The target is a LysR family transcriptional regulator from *Leuconostoc mesenteroides*.

Target sequence: MEIKQLEYFVTAHNCGSLSKAAAKLFTTQPNVSRVIKLFEQELGSPLFERTSKGLKLTAYGKSIYSYAKKF

Starting binder, an antibody Fv with VH and VL each numbered straight along the chain: VH: EVQLVESGGGLVKPGGSLRLSCAASGFTGLVISMHWVRQAPGKGLEWVSSIHLDGERIYYADSVKGRFTISRDNSGNSLFLQMNSLRVEDTAVYYCARREMDITREGLSIRLANWGQGTLVTVSS VL: QSVLTQTPSASGTPGQRVTISCSGSRSEFGGGSVYWFQQFPGAAPQLLIYRGNKRPSGVPARFSGSKSDTSASLAISGLRSEDEAHYYCAAWDTILLRYVFGGGTKVTVL

Predicted structure:
Amino acid sequence: MEIKQLEYFVTAHNCGSLSKAAAKLFTTQPNVSRVIKLFEQELGSPLFERTSKGLKLTAYGKSIYSYAKKF
Amino acid sequence: EVQLVESGGGLVKPGGSLRLSCAASGFTGLVISMHWVRQAPGKGLEWVSSIHLDGERIYYADSVKGRFTISRDNSGNSLFLQMNSLRVEDTAVYYCARREMDITREGLSIRLANWGQGTLVTVSS
Amino acid sequence: QSVLTQTPSASGTPGQRVTISCSGSRSEFGGGSVYWFQQFPGAAPQLLIYRGNKRPSGVPARFSGSKSDTSASLAISGLRSEDEAHYYCAAWDTILLRYVFGGGTKVTVL
């Protein structure tokens, strides 16, 4: 459960899109979006920002991602 | 073995100011956010303020908004609370606390686990 | 200012099971972090339970937690005299973006 939030976050960043991450995780895009939103709510800050070029990490998201990559 | 030590408490008259500090050492996980929590004599715990890892997400209890300012140094090892326009109801022990993320093979842990021993602020005429 | 509603007191004899409750809103319990703290007189709070039901290393197994969308419970099985303390629930409110504490429960061992 807790690992799932981190896994979905990392996969979404690595794929650059929620749809591609959903395919890789064998689930739906709405489910990936919901799991990441719950993670953001637990952390207390957004991990991604919306841009015209797609999915981009916030400064907070970069810090979490850098920490997560060590594992 | 995170160690948190608060300082800067004391006796002050209503309308006065104090600056609290919290020094941290022994940091092993990722600090997600830092917090001030207070406890008036004989009362329960009351959240006061939070600052998140990015330094941009800052939150205050309604009772302290506009009077208290939370900050941290660039290293993230020190947390501060500037308290202005102090009132008698601000009398409390002030704790600093850290919310930390730790990742193991067994799972993700996000915990408000590390608390200092507190510093007493007394606001009295 | 918002406060989680806690059982104000609870008591038991050694060996008994004591349960204390904490209630709040869906924004506090449904998707957020839920904690339980133990506090002895003159000491800082100590974490007993995080995420509603997880114990940190070093916390005895006789402490257990559960939660729903609007409530949380702490159970102390095999009550001991050393468990006499104040117990606080806390939550991160995902709408108001702040921590909220319960009013505390005094547990007395008879």

Structures and outcomes alike were computed, not measured by experiment.

## Mutant 1: VH Leu108 to Arg

For VH Leu108 to Arg, predicted binding to the target was far lower, so the starting design remained the best design so far. Leu108 sits in CDR-H3, where it packed against target Glu2 and Phe39. The model found no reliable placement for the mutant, so its new contacts can't be read. A likely reason is that a long, charged side chain was a poor substitute for a greasy one beside Phe39.

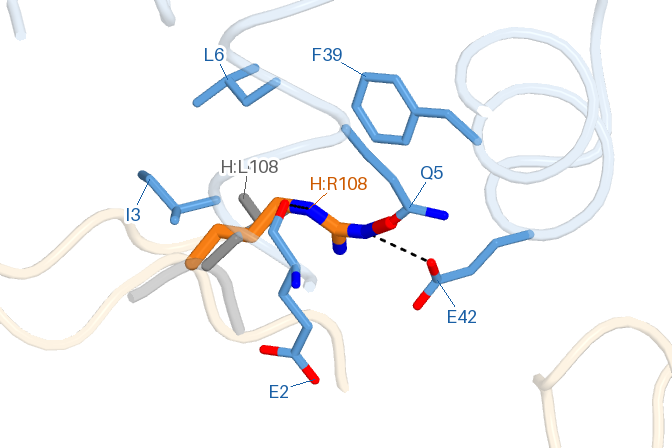
VH Leu108 to Arg, with the old side chain in gray, the new one in orange and target residues Glu2, Ile3, Gln5, Leu6, Phe39 and Glu42 in blue. The close-ups each come from a single predicted structure, whose polar contacts are dashed; the text counts only contacts that most of the models share.

## Mutant 2: VH Ile32 to Thr and VH Arg57 to Thr

Carrying VH Ile32 to Thr and VH Arg57 to Thr, the binder was predicted to bind the target more readily, and it became the best design so far. In CDR-H1, Ile32 had packed on target Leu43; Thr32 instead made a hydrogen bond through its backbone to target Tyr60. In CDR-H2, Thr57 kept the hydrogen bond to target Ser45 that Arg57 had made, but gave up packing on Pro46. Nearby, VH His52 now packed on Tyr60 and VH Asp54 on Ala59. The smaller residues may have allowed a closer fit, though the pair was never separated.

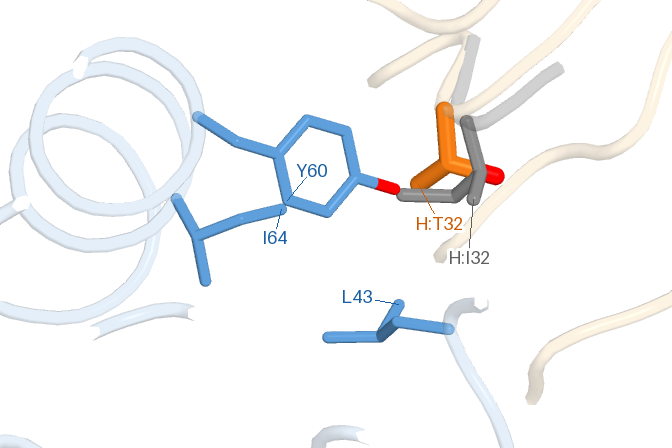
VH Ile32 to Thr, shown with target residues Leu43, Tyr60 and Ile64.

## Mutant 3: VH Thr32 to Ser

Introduced into this binder, VH Thr32 to Ser was a predicted setback for binding, and the best design so far stayed in place. Ser32 only grazed target Tyr60, losing the backbone hydrogen bond. VH His52 also lost its hydrogen bond to the backbone of Leu43 and its packing on Tyr60. Two new backbone hydrogen bonds from VL Gly32 and Ser33 to target Glu42 did not make up for this. Serine is smaller than threonine, which may have left this spot less well filled.

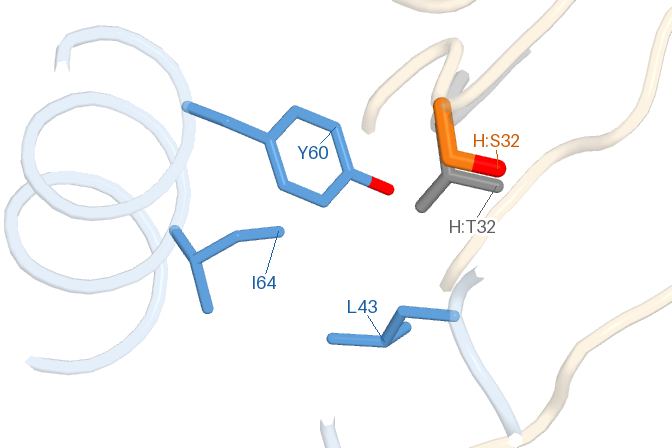
VH Thr32 to Ser, shown with target residues Leu43, Tyr60 and Ile64.

## Mutant 4: VH Tyr59 to Gln and VH Arg99 to Phe

With VH Tyr59 to Gln and VH Arg99 to Phe, predicted affinity was greatly diminished versus the best design so far, which was kept. Tyr59, in CDR-H2, had hydrogen-bonded to the backbone of target Gly44. Arg99, in CDR-H3, had done the same with the backbones of Glu42 and Leu43, and had also bonded to Tyr60. No trustworthy pose came out for the mutant. Phenylalanine's side chain cannot form hydrogen bonds like arginine's, a probable part of the loss, but the two replacements were not tested apart.

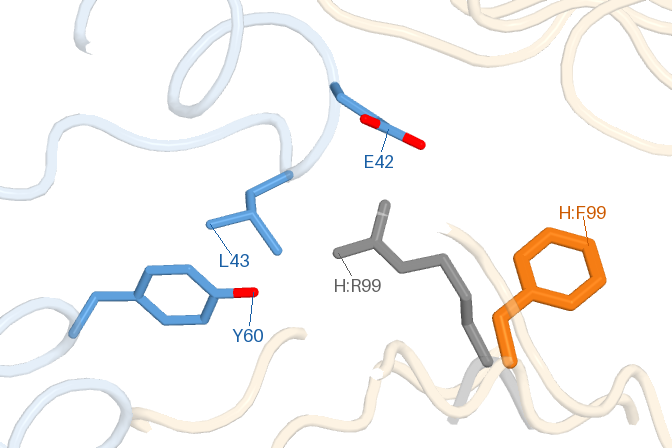
VH Arg99 to Phe, laid onto the earlier design's pose, with target residues Glu42, Leu43 and Tyr60.

## Mutant 5: VH Leu30 to Tyr and VH Leu108 to Lys

Engineered into the best design so far, VH Leu30 to Tyr and VH Leu108 to Lys together were predicted to loosen binding severely, and neither was kept. Yet both made more contacts. In CDR-H1, Tyr30 added Ser63 and Ile64 to Leu30's contact with target Tyr67. Lys108 still touched Glu2, Leu6 and Phe39, and gained a hydrogen bond to Gln5 and a salt bridge with Glu42. Elsewhere, VL Arg51 lost a hydrogen bond to Gln5 and VL Lys54 a salt bridge with Glu2. One inference is that the new charge cost more among greasy neighbors than its salt bridge returned.

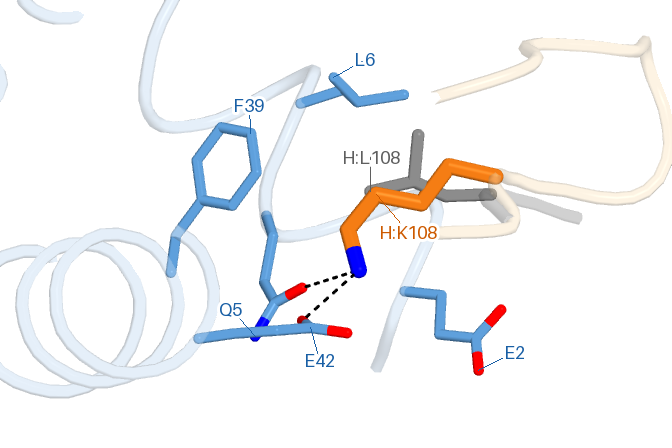
VH Leu108 to Lys, shown with target residues Glu2, Gln5, Leu6, Phe39 and Glu42.

## Mutant 6: VH Leu30 to Phe and VH Leu108 to Lys

If VH Leu30 to Phe and VH Leu108 to Lys were tested together, the mutant would be expected to come out far behind the best design so far, which therefore stood. Leu30 had packed on target Tyr67, and Leu108 on Glu2, Leu6 and Phe39. No dependable pose was predicted, so what replaced those contacts is unknown. Lys108 was common to this mutant and the last, making its charge a reasonable suspect, but Phe30 was not tested alone.

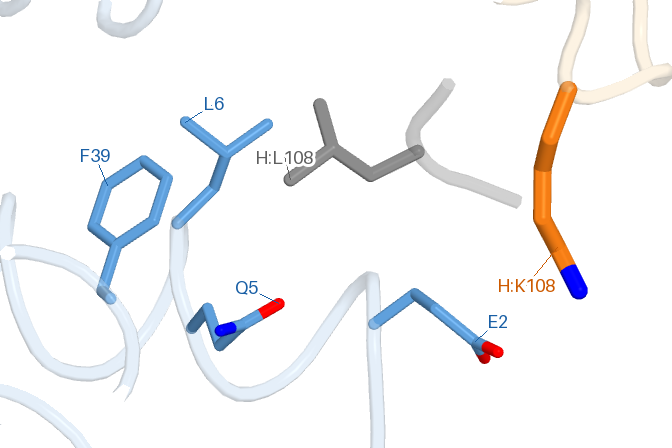
VH Leu108 to Lys, laid onto the earlier design's pose, with target residues Glu2, Gln5, Leu6 and Phe39.

## Mutant 7: VH Leu53 to Ile

For VH Leu53 to Ile, predicted binding to the target was higher, and this mutant became the best design so far. In CDR-H2, Leu53 had packed on target Tyr60 and Ser63; Ile53 kept only Tyr60. The gains lay in CDR-H3, where VH Met101 picked up Leu6 and Phe39, and VH Ile103 reached Ile3 while letting go of Tyr67. The replacement's own contacts don't explain the improvement; the broader greasy packing in CDR-H3 may.

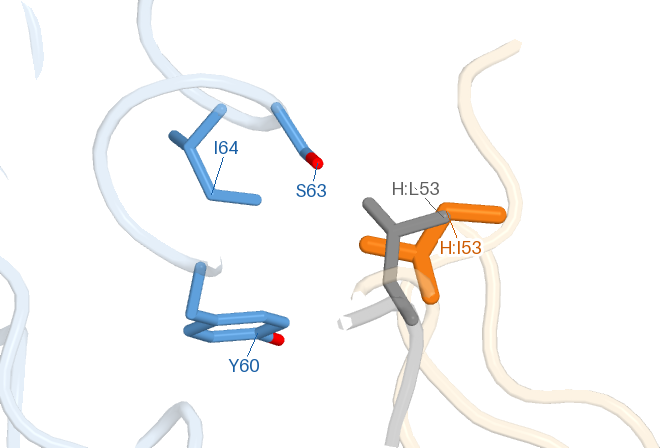
VH Leu53 to Ile, shown with target residues Tyr60, Ser63 and Ile64.

## Mutant 8: VH His52 to Glu

Carrying VH His52 to Glu, the binder was predicted to bind the target far less readily, and the replacement was dropped. His52, in CDR-H2, had hydrogen-bonded to the backbone of target Leu43 and packed on Tyr60. Glu52 stayed on Tyr60 and hydrogen-bonded to it, but lost the Leu43 link, while VH Thr57 lost its bond to Ser45. A negative charge may simply have been unwelcome near a stretch of target that includes the acidic Glu42.

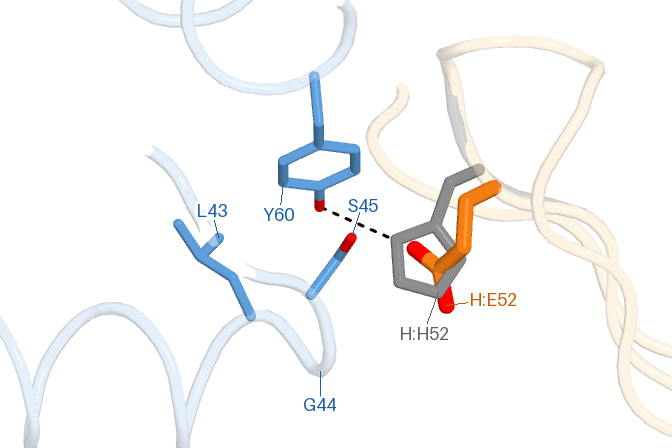
VH His52 to Glu, shown with target residues Leu43, Gly44, Ser45 and Tyr60.

## Mutant 9: VH Leu108 to Thr

Introduced into this binder, VH Leu108 to Thr was a predicted setback for binding, and leucine was retained. Leu108 had packed on target Gln5, Leu6 and Phe39, with a backbone-to-backbone hydrogen bond to Glu2. Thr108 had only slight contact with Glu2, Ile3 and Leu6. Threonine carries no charge, so charge can't be the whole story here; its smaller, more polar side chain probably gave up too much greasy contact.

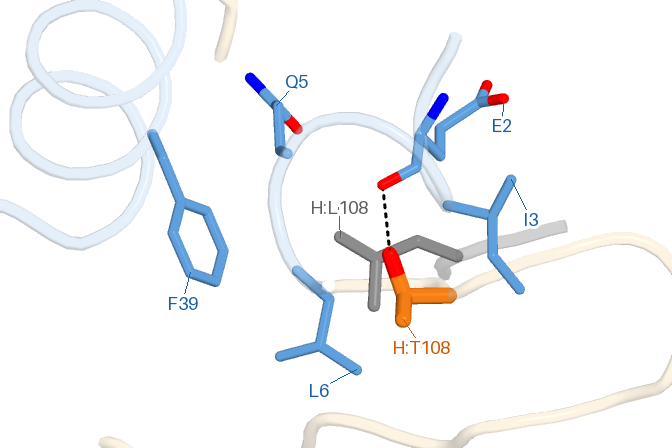
VH Leu108 to Thr, shown with target residues Glu2, Ile3, Gln5, Leu6 and Phe39.

## Mutant 10: VH Leu30 to Asp

With VH Leu30 to Asp, predicted affinity was greatly diminished versus the best design so far, which did not change. Leu30 had packed on target Ile64 and Tyr67, and Asp30 held only Tyr67. VH Arg99 also lost hydrogen bonds to the Glu42 backbone and to Tyr60. A short, charged side chain is a poor match for the greasy Ile64, which probably contributed.

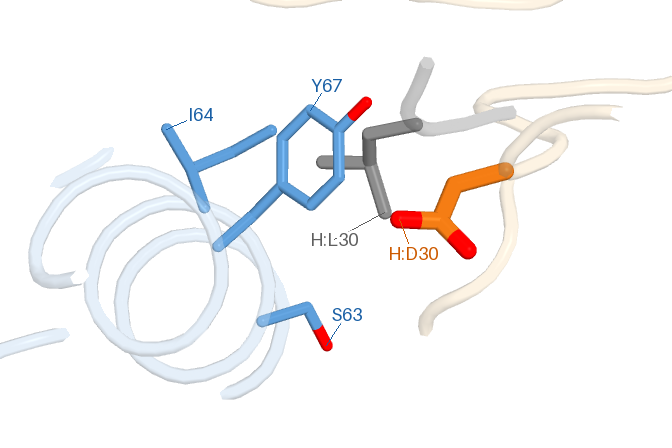
VH Leu30 to Asp, shown with target residues Ser63, Ile64 and Tyr67.

## Mutant 11: VL Ser33 to Tyr and VL Lys54 to Tyr

Engineered into the best design so far, VL Ser33 to Tyr and VL Lys54 to Tyr together were predicted to loosen binding severely, so both were left out. In CDR-L1, Ser33 had hydrogen-bonded to the backbone of target Glu42; Tyr33 packed on Glu42 and still hydrogen-bonded to it. In CDR-L2, Lys54 had formed a salt bridge with Glu2, while Tyr54 made no lasting contact. Tyrosine has no positive charge to offer Glu2, a plausible part of the loss, though the pair was not split.

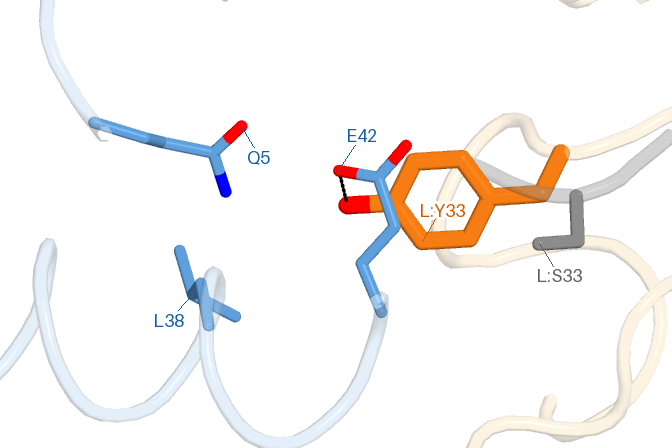
VL Ser33 to Tyr, with the old binder laid onto the new pose and target residues Gln5, Leu38 and Glu42.

## Mutant 12: VH Ile53 to Pro and VH Ile103 to Val

If VH Ile53 to Pro and VH Ile103 to Val were tested together, the mutant would be expected to come out behind the best design so far, which held its place. Pro53 still packed on target Tyr60. In CDR-H3, Ile103 had packed on Ile3, Leu6 and Phe71; Val103 kept Phe71, gained Tyr67 and lost the other two. Valine is smaller and may have reached less of the greasy surface, but the share owed to each replacement is unknown.

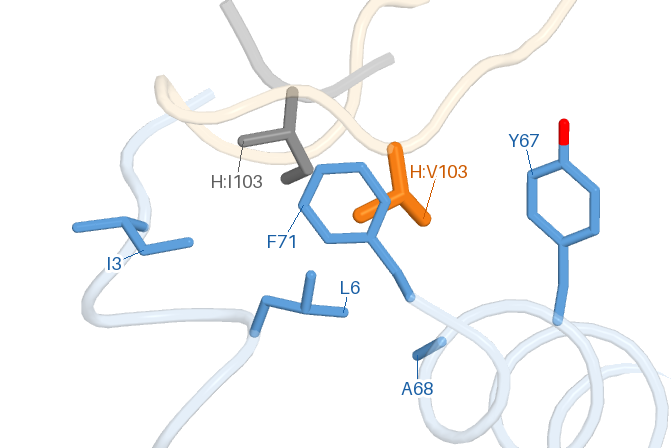
VH Ile103 to Val, shown with target residues Ile3, Leu6, Tyr67, Ala68 and Phe71.

## Mutant 13: VH Thr32 to Leu

For VH Thr32 to Leu, predicted binding to the target was lower, and threonine stayed. Leu32 kept the packing on target Leu43 but not the backbone hydrogen bond to Tyr60. VH Arg99 lost its own bond to Tyr60, and VH Leu108 its backbone bond to Glu2. Serine had been smaller than threonine and leucine is larger and greasier, so a modest size may suit this position.

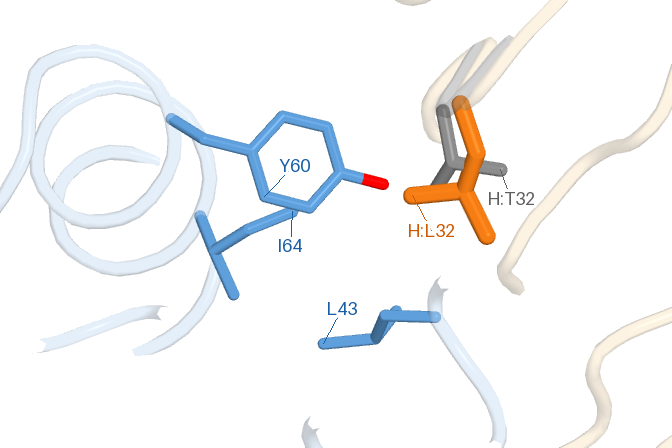
VH Thr32 to Leu, shown with target residues Leu43, Tyr60 and Ile64.

## Mutant 14: VL Trp92 to Leu

Carrying VL Trp92 to Leu, the binder was predicted to bind the target more readily, and it became the best design so far. Trp92, in CDR-L3, had packed on target Gly44, whereas Leu92 made only faint contact with residues 41 to 44. VL Leu97 took up packing on Gly44, and VH His52 gained a hydrogen bond to Tyr60. Against that, VH Thr32 and Tyr59 each lost a hydrogen bond. Less bulk may have let neighbors settle better, but the contacts don't settle the matter.

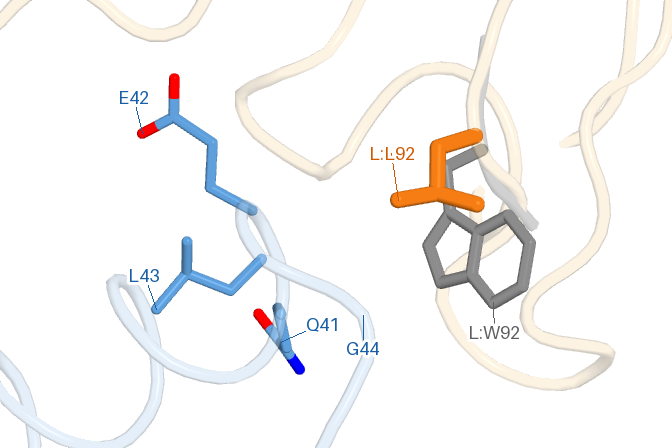
VL Trp92 to Leu, shown with target residues Gln41, Glu42, Leu43 and Gly44.

## Mutant 15: VH Leu30 to Glu and VH Ile53 to Phe

Introduced into this binder, VH Leu30 to Glu and VH Ile53 to Phe were together a large predicted setback for binding, and neither was carried forward. Phe53 kept Ile53's packing on target Tyr60 and Ser63. Glu30 lost Ile64 and scarcely reached Tyr67. As with Asp30 earlier, an acidic side chain in a greasy spot is the likelier problem, but Phe53 can't be cleared.

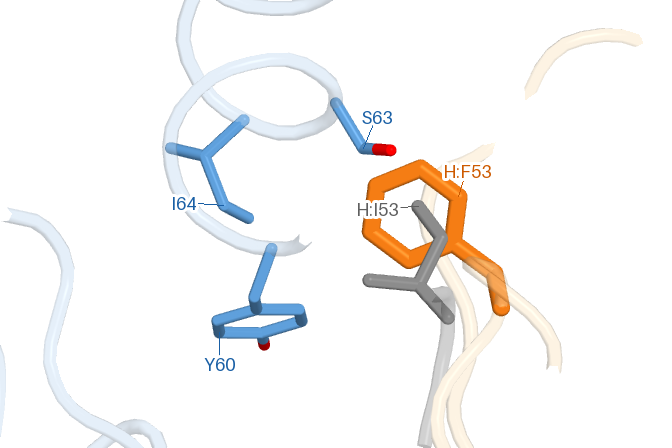
VH Ile53 to Phe, shown with target residues Tyr60, Ser63 and Ile64.

## Mutant 16: VL Leu97 to Thr

With VL Leu97 to Thr, predicted affinity was about level with the best design so far, and the replacement was not adopted. Both residues, in CDR-L3, packed on target Gly44. Glycine has no side chain to grip, which may be why the swap mattered little.

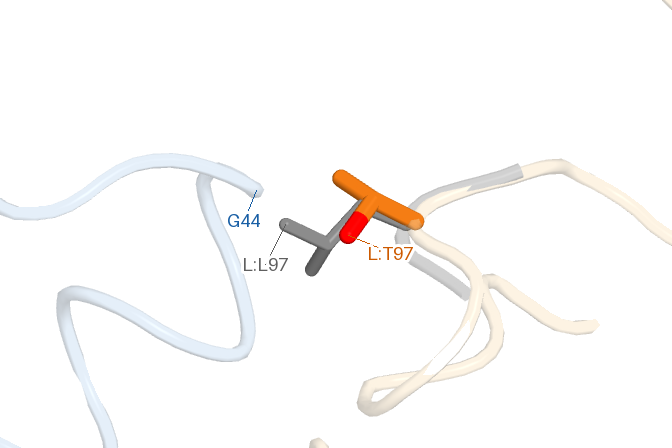
VL Leu97 to Thr, shown with target residue Gly44.

## Mutant 17: VH Thr57 to Leu

Engineered into the best design so far, VH Thr57 to Leu was predicted to loosen binding, so threonine remained. Thr57 had hydrogen-bonded to target Ser45; Leu57 could only pack against it, since its side chain cannot hydrogen-bond. New hydrogen bonds elsewhere, including VH Asp102 to Tyr67 and VL Arg51 to Gln5, did not compensate.

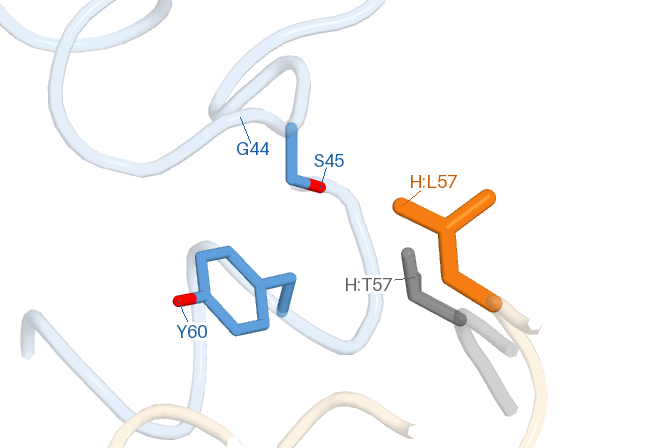
VH Thr57 to Leu, shown with target residues Gly44, Ser45 and Tyr60.

## The best design overall

Mutant 14 finished as the best design, predicted to be far better than the start. It carried VH Ile32 to Thr, VH Leu53 to Ile, VH Arg57 to Thr and VL Trp92 to Leu.

Final binder: VH: EVQLVESGGGLVKPGGSLRLSCAASGFTGLVTSMHWVRQAPGKGLEWVSSIHIDGETIYYADSVKGRFTISRDNSGNSLFLQMNSLRVEDTAVYYCARREMDITREGLSIRLANWGQGTLVTVSS VL: QSVLTQTPSASGTPGQRVTISCSGSRSEFGGGSVYWFQQFPGAAPQLLIYRGNKRPSGVPARFSGSKSDTSASLAISGLRSEDEAHYYCAALDTILLRYVFGGGTKVTVL

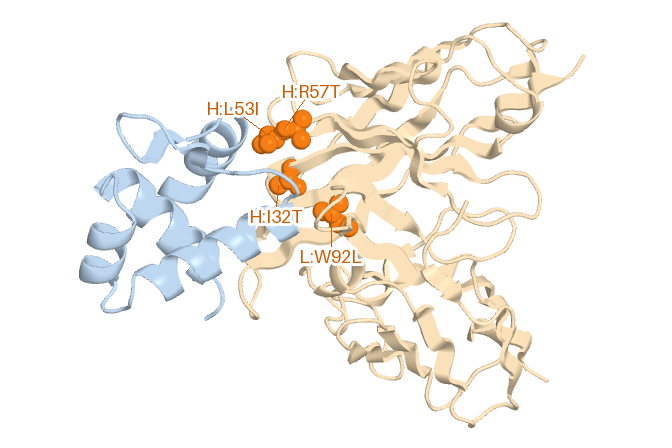
The whole final complex, with the target in pale blue, the binder in pale orange and the side chains that differ from the start as orange spheres.

## What this target wants from a binder

The predictions favor a greasy core from VH. Position 108 wants leucine against target Leu6 and Phe39: arginine and threonine each lost alone, and lysine lost in both pairings. Position 30 wants a greasy residue against Ile64 and Tyr67, and acids should be avoided; Tyr and Phe there were tried only alongside Lys108, so they remain open. Met101 and Ile103 extend this core.

Around it, smaller polar contacts matter. Threonine was favored over serine and leucine at VH 32, and over leucine at VH 57, where it hydrogen-bonds to Ser45. Isoleucine beat leucine at VH 53 against Tyr60; Pro and Phe there came only in losing pairs. Histidine was far better than glutamate at VH 52. Arg99 is best kept for its hydrogen bonds to Glu42, Leu43 and Tyr60, although its only test was shared with Tyr59.

On VL, positive charge at Arg51 suits target Glu2 and Glu42, though that position was never varied. Leucine was preferred to tryptophan at 92, position 97 tolerated either leucine or threonine, and the paired tyrosines at 33 and 54 are best avoided.